# Minibinder variants against 7,8-dihydroneopterin aldolase

The target is 7,8-dihydroneopterin aldolase from Actinomycetota, an enzyme of folate biosynthesis. The binding site spans two helical stretches and neighboring loops, and the binder is an 82-residue helical miniprotein.

Target sequence: MSEMAIELEGLEVRGFHGATADEQVEGQTFLYDVRLVAHDAAIRSDQLADTVDYTKVVACILEVSQERRYNLIEALAGAVADALIERFPVSRATVRVRKPEVRLAAPIAFTAATVERARR

Starting binder: QRLTEAQRALERAGNPEIGDRFLAAMLASPRRAGQARALKALFEEYGITGLSDDEALDLFRRFYRAVKREIERRARRSGRSR

Folding the sequences together gives this model.
Amino acid sequence: MSEMAIELEGLEVRGFHGATADEQVEGQTFLYDVRLVAHDAAIRSDQLADTVDYTKVVACILEVSQERRYNLIEALAGAVADALIERFPVSRATVRVRKPEVRLAAPIAFTAATVERARR
Amino acid sequence: QRLTEAQRALERAGNPEIGDRFLAAMLASPRRAGQARALKALFEEYGITGLSDDEALDLFRRFYRAVKREIERRARRSGRSR
């Protein structure tokens, strides 16, 4: 059976992730970019039941982010990818978490971590 | 309003050890529920009761900003005295 991808890009979620006390207390905006690989049944059926409902994907991301704080965005991205693989009928989940508010010695648009999970 | 009055009461206490206790409680638990539980217990020691999880976290963050400004002010004065 062939596959299709469902994508979300630039989902903004306020969170308290980070290694510093200021990040963990004051918080910042995180951007989530998600790619989910699923069966392509919805291409022919045109039925919501045969695809991945992105409104439920957003709810899952919000729940993972709110439930606990992560020191590293690598760990956060991994936790989100694990949750998406567990809760949705997808064969692969790629999650990228971006920190657009980061300030370094030189100007930078963001730092990011990407994690991919595949169903075992 | 209740959160503002509580914040002013804690700020008037002016004890940096109070801020350190709250910060340590917040940083010790990665889970939001654990953070809120620890904060509520500490606020109750200072007479502030009936807080929801959201209210306890919000009150702490407002308080932390006030404490952080005071710590930074003192650090600049200490640096000048060296």
């Amino acid at each position: 059976m062939s596959e299709m991808a469902i994508e979300l890009e630039g989902l903004e979620v306020r969170g308290f992730h980070g290694a510093t006390a200021d990040e963990q207390v004051e918080g910042q905006t995180f951007l989530y970019d998600v790619r989910l690989v699923a069966h392509d049944a919805a291409i022919r059926s045109d039925q919501l039941a045969d695809t991945v409902d992105y409104t439920k994907v957003v709810a899952c991301i919000l729940e993972v982010s709110q439930e606990r704080r992560y020191n590293l965005i690598e760990a956060l991205a991994g936790a989100v990818a694990d949750a998406l693989i567990e809760r949705f009928p997808v064969s692969r989940a790629t999650v990228r978490v971006r920190k657009p508010e980061v300030r370094l010695a030189a100007p930078i648009a963001f730092t990011a971590a990407t994690v991919e999970r595949a169903r075992r | 309003q209740r959160l503002t009055e509580a914040q002013r009461a804690l700020e008037r206490a002016g004890n940096p050890e109070i801020g350190d206790r709250f910060l340590a409680a917040m940083l010790a638990s990665p889970r939001r529920a654990g953070q809120a539980r620890a904060l509520k217990a500490l606020f109750e020691e200072y007479g502030i009761t009936g807080l929801s999880d959201d209210e306890a976290l919000d009150l702490f963050r407002r308080f932390y900003r006030a404490v952080k400004r005071e710590i930074e002010r003192r650090a600049r004065r200490s640096g000048r005295s060296r």

One part of the target site comprises helical residues A21, D22, Q24, V25 and E26, along with loop residue F16. The other runs from helical Q66 and E67 into loop residues R68 and R69. All structures and outcomes here are computed, not measured. Each step makes substitutions in the working design, the best variant so far, and is compared with it.

## Step 1: L23->V + R32->E

Binder L23, in helix 2, grazes target V25. Binder R32, in helix 3, rests against target Q66 and shares a backbone hydrogen bond with E67. The pair is computed to be strongly unfavorable and is dropped. The variant cannot be placed reliably on the target, so contacts offer no explanation, and neither substitution can be blamed alone.

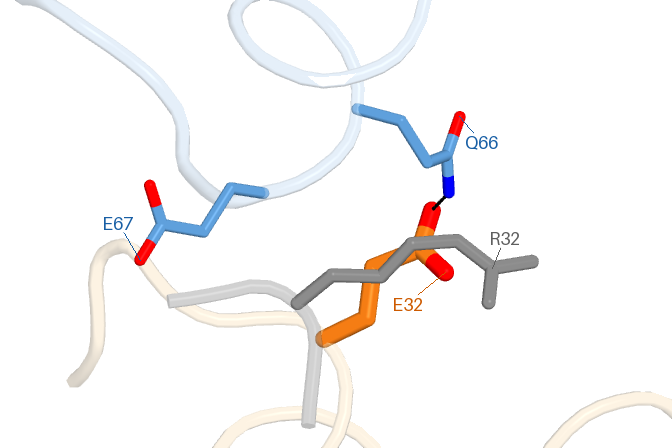
R32->E near target Q66 and E67, with the old side chain gray, the new one orange and target residues blue. Each close-up shows one of several predicted models, with close polar atoms joined by dashes; the text follows the consensus of the predictions, so the two can differ.

## Step 2: R31->E

Binder loop residue R31 forms a salt bridge with target E67 and lies against R68. Reversing its charge is computed to be roughly neutral, and R31 stays. The glutamate only brushes those two residues, which suggests that this salt bridge adds little, as is common for ion pairs exposed to water.

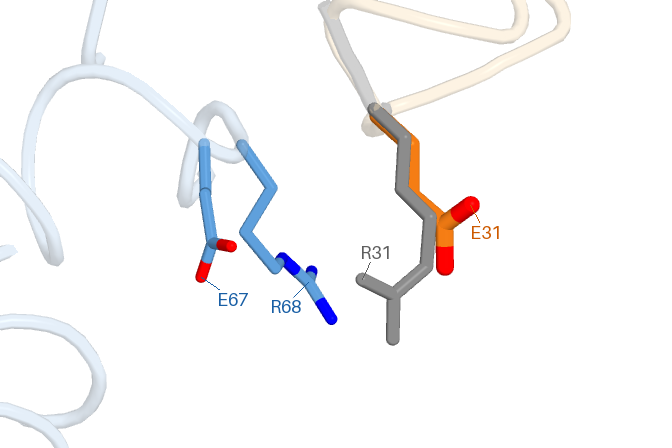
R31->E beside target E67 and R68.

## Step 3: Q35->D

Q35, in binder helix 3, makes only glancing contact with target R69. Aspartate here is computed to be strongly unfavorable and is not kept. No dependable bound structure emerges, even though the new charge complements arginine. Glutamine may instead help shape the binder near R69.

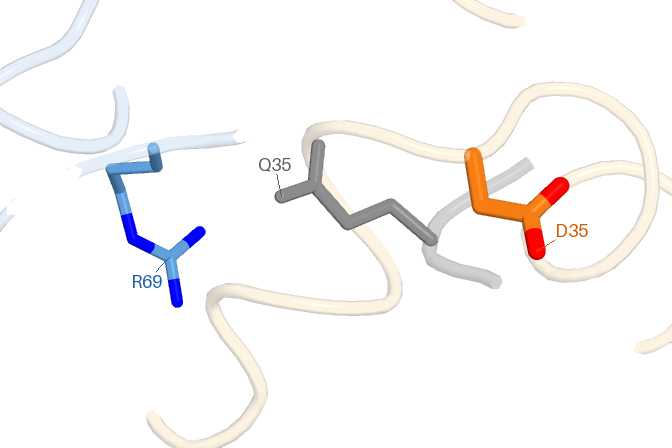
Q35->D near target R69, with the variant overlaid on the earlier design's pose.

## Step 4: L27->K + R61->M

L27, in binder helix 2, touches target A21 and Q24, and its backbone hydrogen-bonds to R69. Binder R61, in helix 4, lies across target F16 and V25 and hydrogen-bonds to the V25 backbone. The combination is computed to be unfavorable and is set aside. Its placement is uncertain. Methionine cannot donate arginine's hydrogen bond and lysine puts a charge where leucine was packed, so either could contribute.

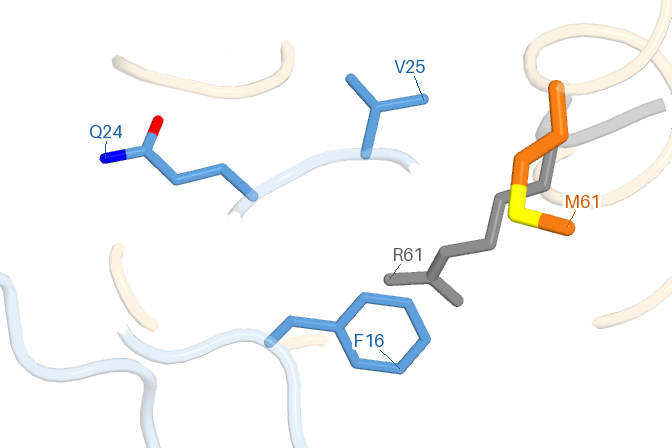
R61->M with target F16, Q24 and V25.

## Step 5: P30->I + Q35->M

Binder loop residue P30 pairs backbone to backbone with target R69, which binder Q35 also skims. Replacing both is computed to be strongly unfavorable, so both remain. There is no reliable complex to inspect. Losing proline's rigidity may loosen the loop, but position 35 has already proved sensitive on its own.

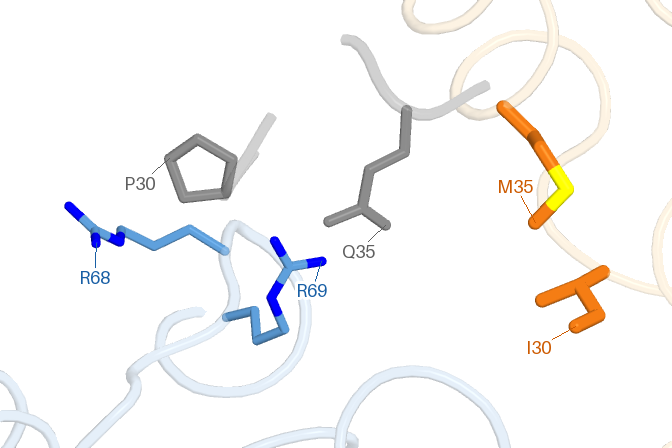
P30->I + Q35->M near target R68 and R69, overlaid on the earlier design's pose.

## Step 6: I71->R

I71, in binder helix 4, has no persistent contact with the target. Arginine is computed to be favorable and enters the working design. It makes no persistent contact either, so the interface does not explain the gain. Longer-range attraction to the acidic target surface is one possibility.

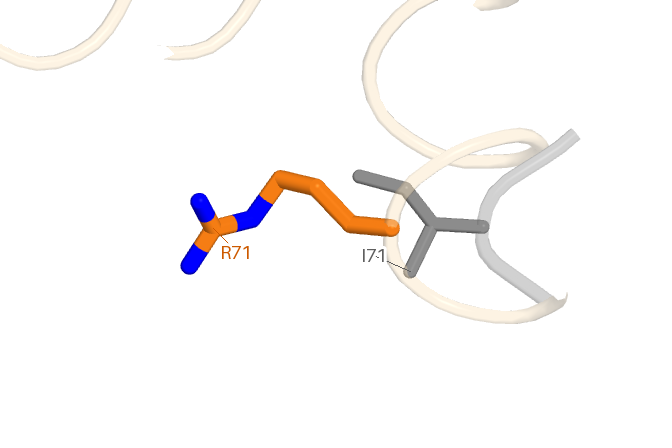
I71->R, with no target residue close enough to draw.

## Step 7: P30->Y

In the working design, binder P30 leans on target R68 and keeps its backbone bond with R69. Tyrosine is computed to be strongly unfavorable and is discarded. Y30 retains both contacts, but binder M26 loses its backbone bond to target R69, while binder L27 and Y64 part from target A21 and E26, respectively. Proline probably sets a loop geometry that positions the surrounding helices, which would also fit step 5.

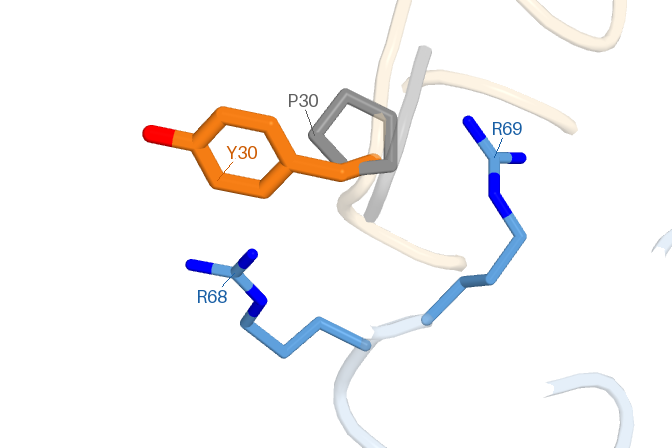
P30->Y beside target R68 and R69.

## Step 8: M26->F

M26, in binder helix 2, meets the target through a backbone hydrogen bond to R69. The substitution is computed to be favorable and is carried forward. F26 settles against target Q24 and V25, although the backbone bond is not seen in this model. Binder R65 gains a salt bridge with target E26, while binder L27 and R32 lose their packing against target A21 and Q66, respectively. The rigid ring plausibly covers nonpolar surface that methionine leaves unused.

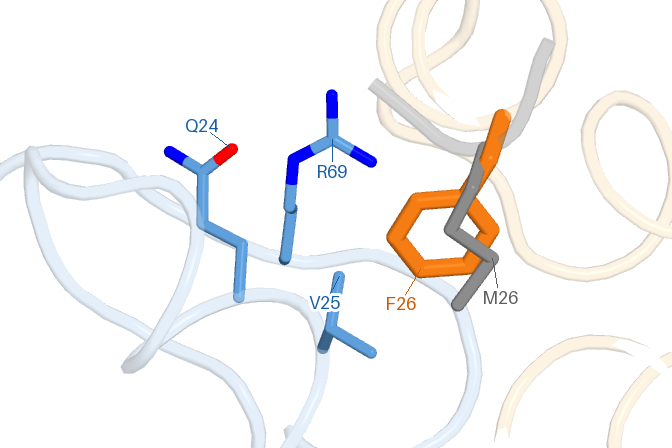
M26->F with target Q24, V25 and R69.

## Step 9: R32->S + R61->L

Binder R32 has its backbone bond with target E67, and binder R61 covers target F16 and V25 while bonding to the V25 backbone. Together the substitutions are computed to be strongly unfavorable, and neither is kept. S32 hydrogen-bonds to target R69 instead, L61 merely grazes V25 and E26, and binder L23 gains contact with target A21. Leucine's shorter reach and lack of a side-chain donor are a likely cost, though its effect is not isolated.

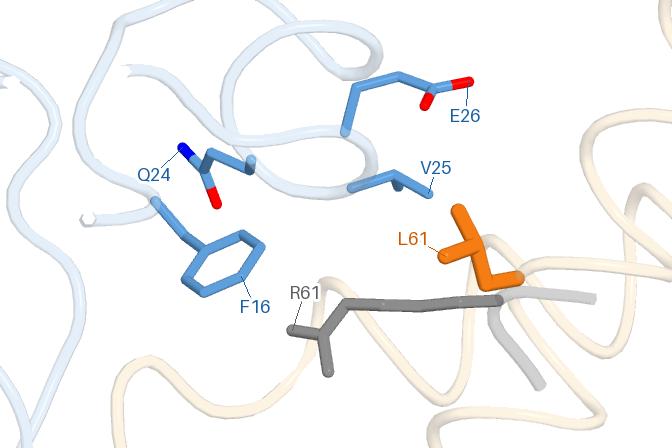
R61->L with target F16, Q24, V25 and E26.

## Step 10: R32->W + R65->E

Binder R32 bonds to the target E67 backbone, while R65, in binder helix 4, lies against target E26 in a salt bridge. This variant is computed to be strongly unfavorable and is dropped. W32 only skims target Q66 and E67, E65 sits near the like-charged E26, and binder R31 comes away from target R68. Repulsion between the glutamates is a plausible cause, and the bulky tryptophan may also disturb the loop.

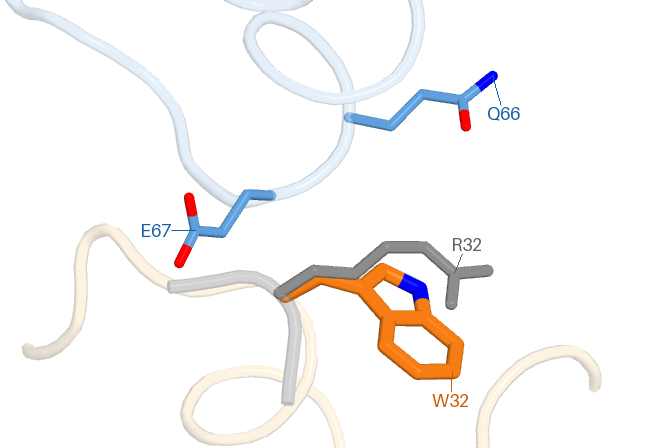
R32->W near target Q66 and E67.

## Step 11: L23->K + R32->E

Binder L23 lightly touches target V25, and binder R32 holds its backbone bond with target E67. The result is computed to be about neutral, leaving the working design unchanged. K23 brushes target A21, E32 has no lasting contact, and binder P30 gains packing against target R69. Arginine at 32 thus appears dispensable here. The contrast with step 1 could reflect the different residue at 23 or the substitutions adopted since.

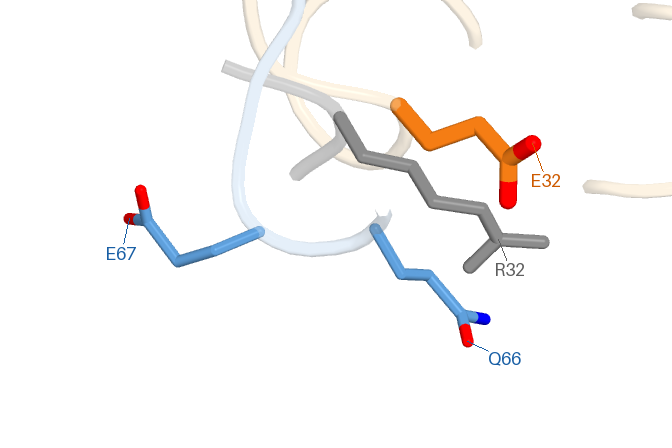
R32->E beside target Q66 and E67.

## Step 12: L27->K + Y64->F

Binder L27 touches target Q24 and bonds through its backbone to R69. Y64, in binder helix 4, rests on target V25 and hydrogen-bonds to D22. Changing both is computed to be strongly unfavorable, and the variant is rejected. K27 keeps only the backbone bond. F64 contacts target A21 and V25 but has no hydroxyl for D22, and binder L23 also reaches A21. The lost hydrogen bond may matter, but L27->K appears in the unfavorable step 4 as well.

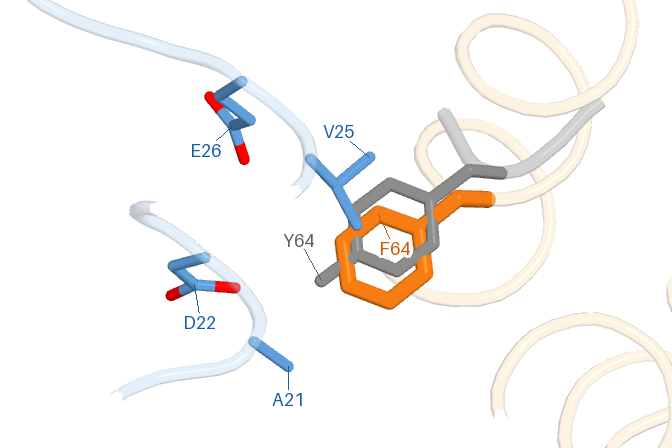
Y64->F with target A21, D22, V25 and E26.

## Step 13: R32->K + K68->E

Binder R32 pairs with the target E67 backbone, and K68, in binder helix 4, forms a salt bridge with target D22. These substitutions are computed to be unfavorable and are not adopted. K32 preserves both charge and backbone bond, whereas E68 has no stable target contact. The charge reversal near an acidic patch is the likelier cause, although it is not tested alone.

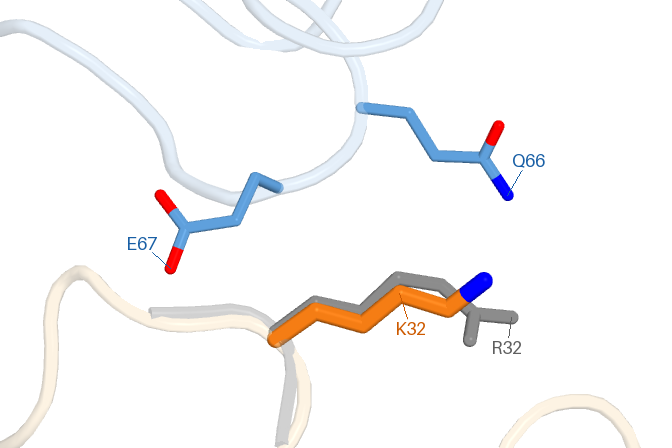
R32->K near target Q66 and E67.

## Step 14: Q35->R

Binder Q35 still just reaches target R69. Arginine is computed to be strongly unfavorable, so glutamine stays. R35 gains a hydrogen bond to target Q24 but presses against the positively charged R69. Binder L27 and S29 lose their backbone bonds to R69, and binder R31 loses its packing against target R68. Since aspartate also fares poorly, charge alone is an unlikely explanation, and either replacement may upset the arrangement around R69.

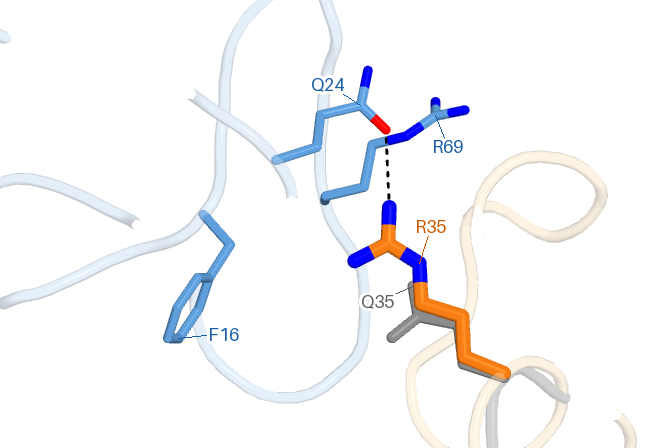
Q35->R with target F16, Q24 and R69.

## Step 15: L27->Q

Binder L27 sits against target Q24, with its backbone bonded to R69. Glutamine is computed to be essentially neutral, and leucine is retained. Q27 keeps the backbone bond and hydrogen-bonds to Q24, while binder L23 and Y64 gain contact with target A21. These interactions appear to make up for the lost leucine packing.

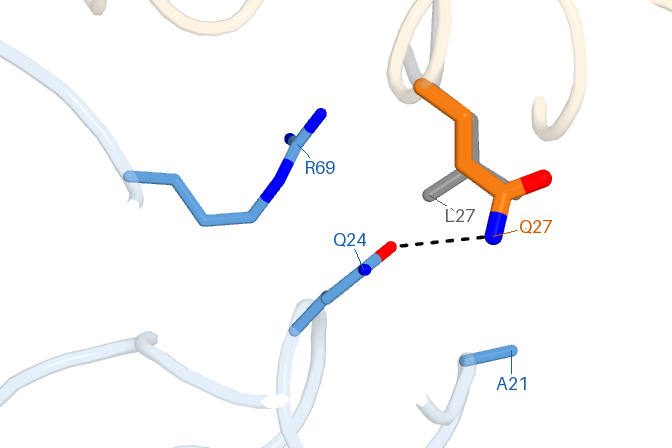
L27->Q with target A21, Q24 and R69.

## Step 16: E11->I + F60->W

E11, in binder helix 1, has no consistent target contact, while F60, in helix 4, lies against target V25. The pair is computed to be favorable and joins the working design. I11 likewise makes no consistent contact, W60 stays on V25, and binder L23 gains packing against target A21. The larger ring may cover V25 better, and I11 may help the fold or reduce charge repulsion, but their shares cannot be separated.

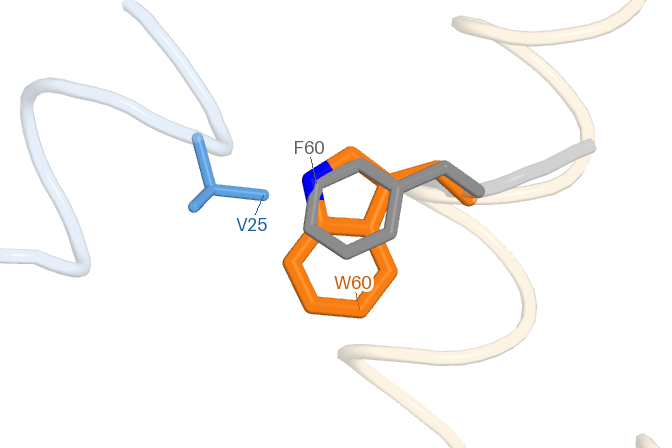
F60->W beside target V25.

## The resulting design

The best design overall carries E11->I + M26->F + F60->W + I71->R. It is computed to be much more favorable than the start, and its interface is predicted with confidence.

Final binder: QRLTEAQRALIRAGNPEIGDRFLAAFLASPRRAGQARALKALFEEYGITGLSDDEALDLWRRFYRAVKRERERRARRSGRSR

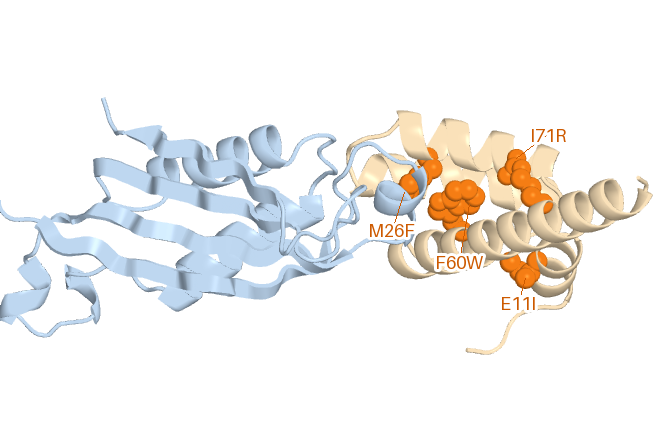
The whole final complex, with the target pale blue, the binder pale orange and side chains that differ from the start as orange spheres.

## What this target wants from a binder

The predictions favor large side chains around target V25: aromatic residues at binder positions 26, 60 and 64, and an arginine at 61 that also reaches target F16 and the V25 backbone. Of these, only F26 is supported by a single substitution. Binder position 27 accepts leucine or glutamine against target Q24, whereas both variants with lysine there fare worse.

Opposite acidic target D22 and E26, the favored design presents the Y64 hydroxyl and positive charges at 65 and 68. Paired substitutions that remove this hydroxyl, reverse either charge or replace R61 are all computed to be unfavorable.

In the final model, target R69 is held by the backbone of binder F26, L27, S29 and P30. The predictions favor keeping proline at 30 and glutamine at 35, probably to preserve that geometry, and avoiding a charge of either sign at 35. Binder R31 is more forgiving despite its salt bridge, and tolerance at position 32 appears to depend on the surrounding sequence.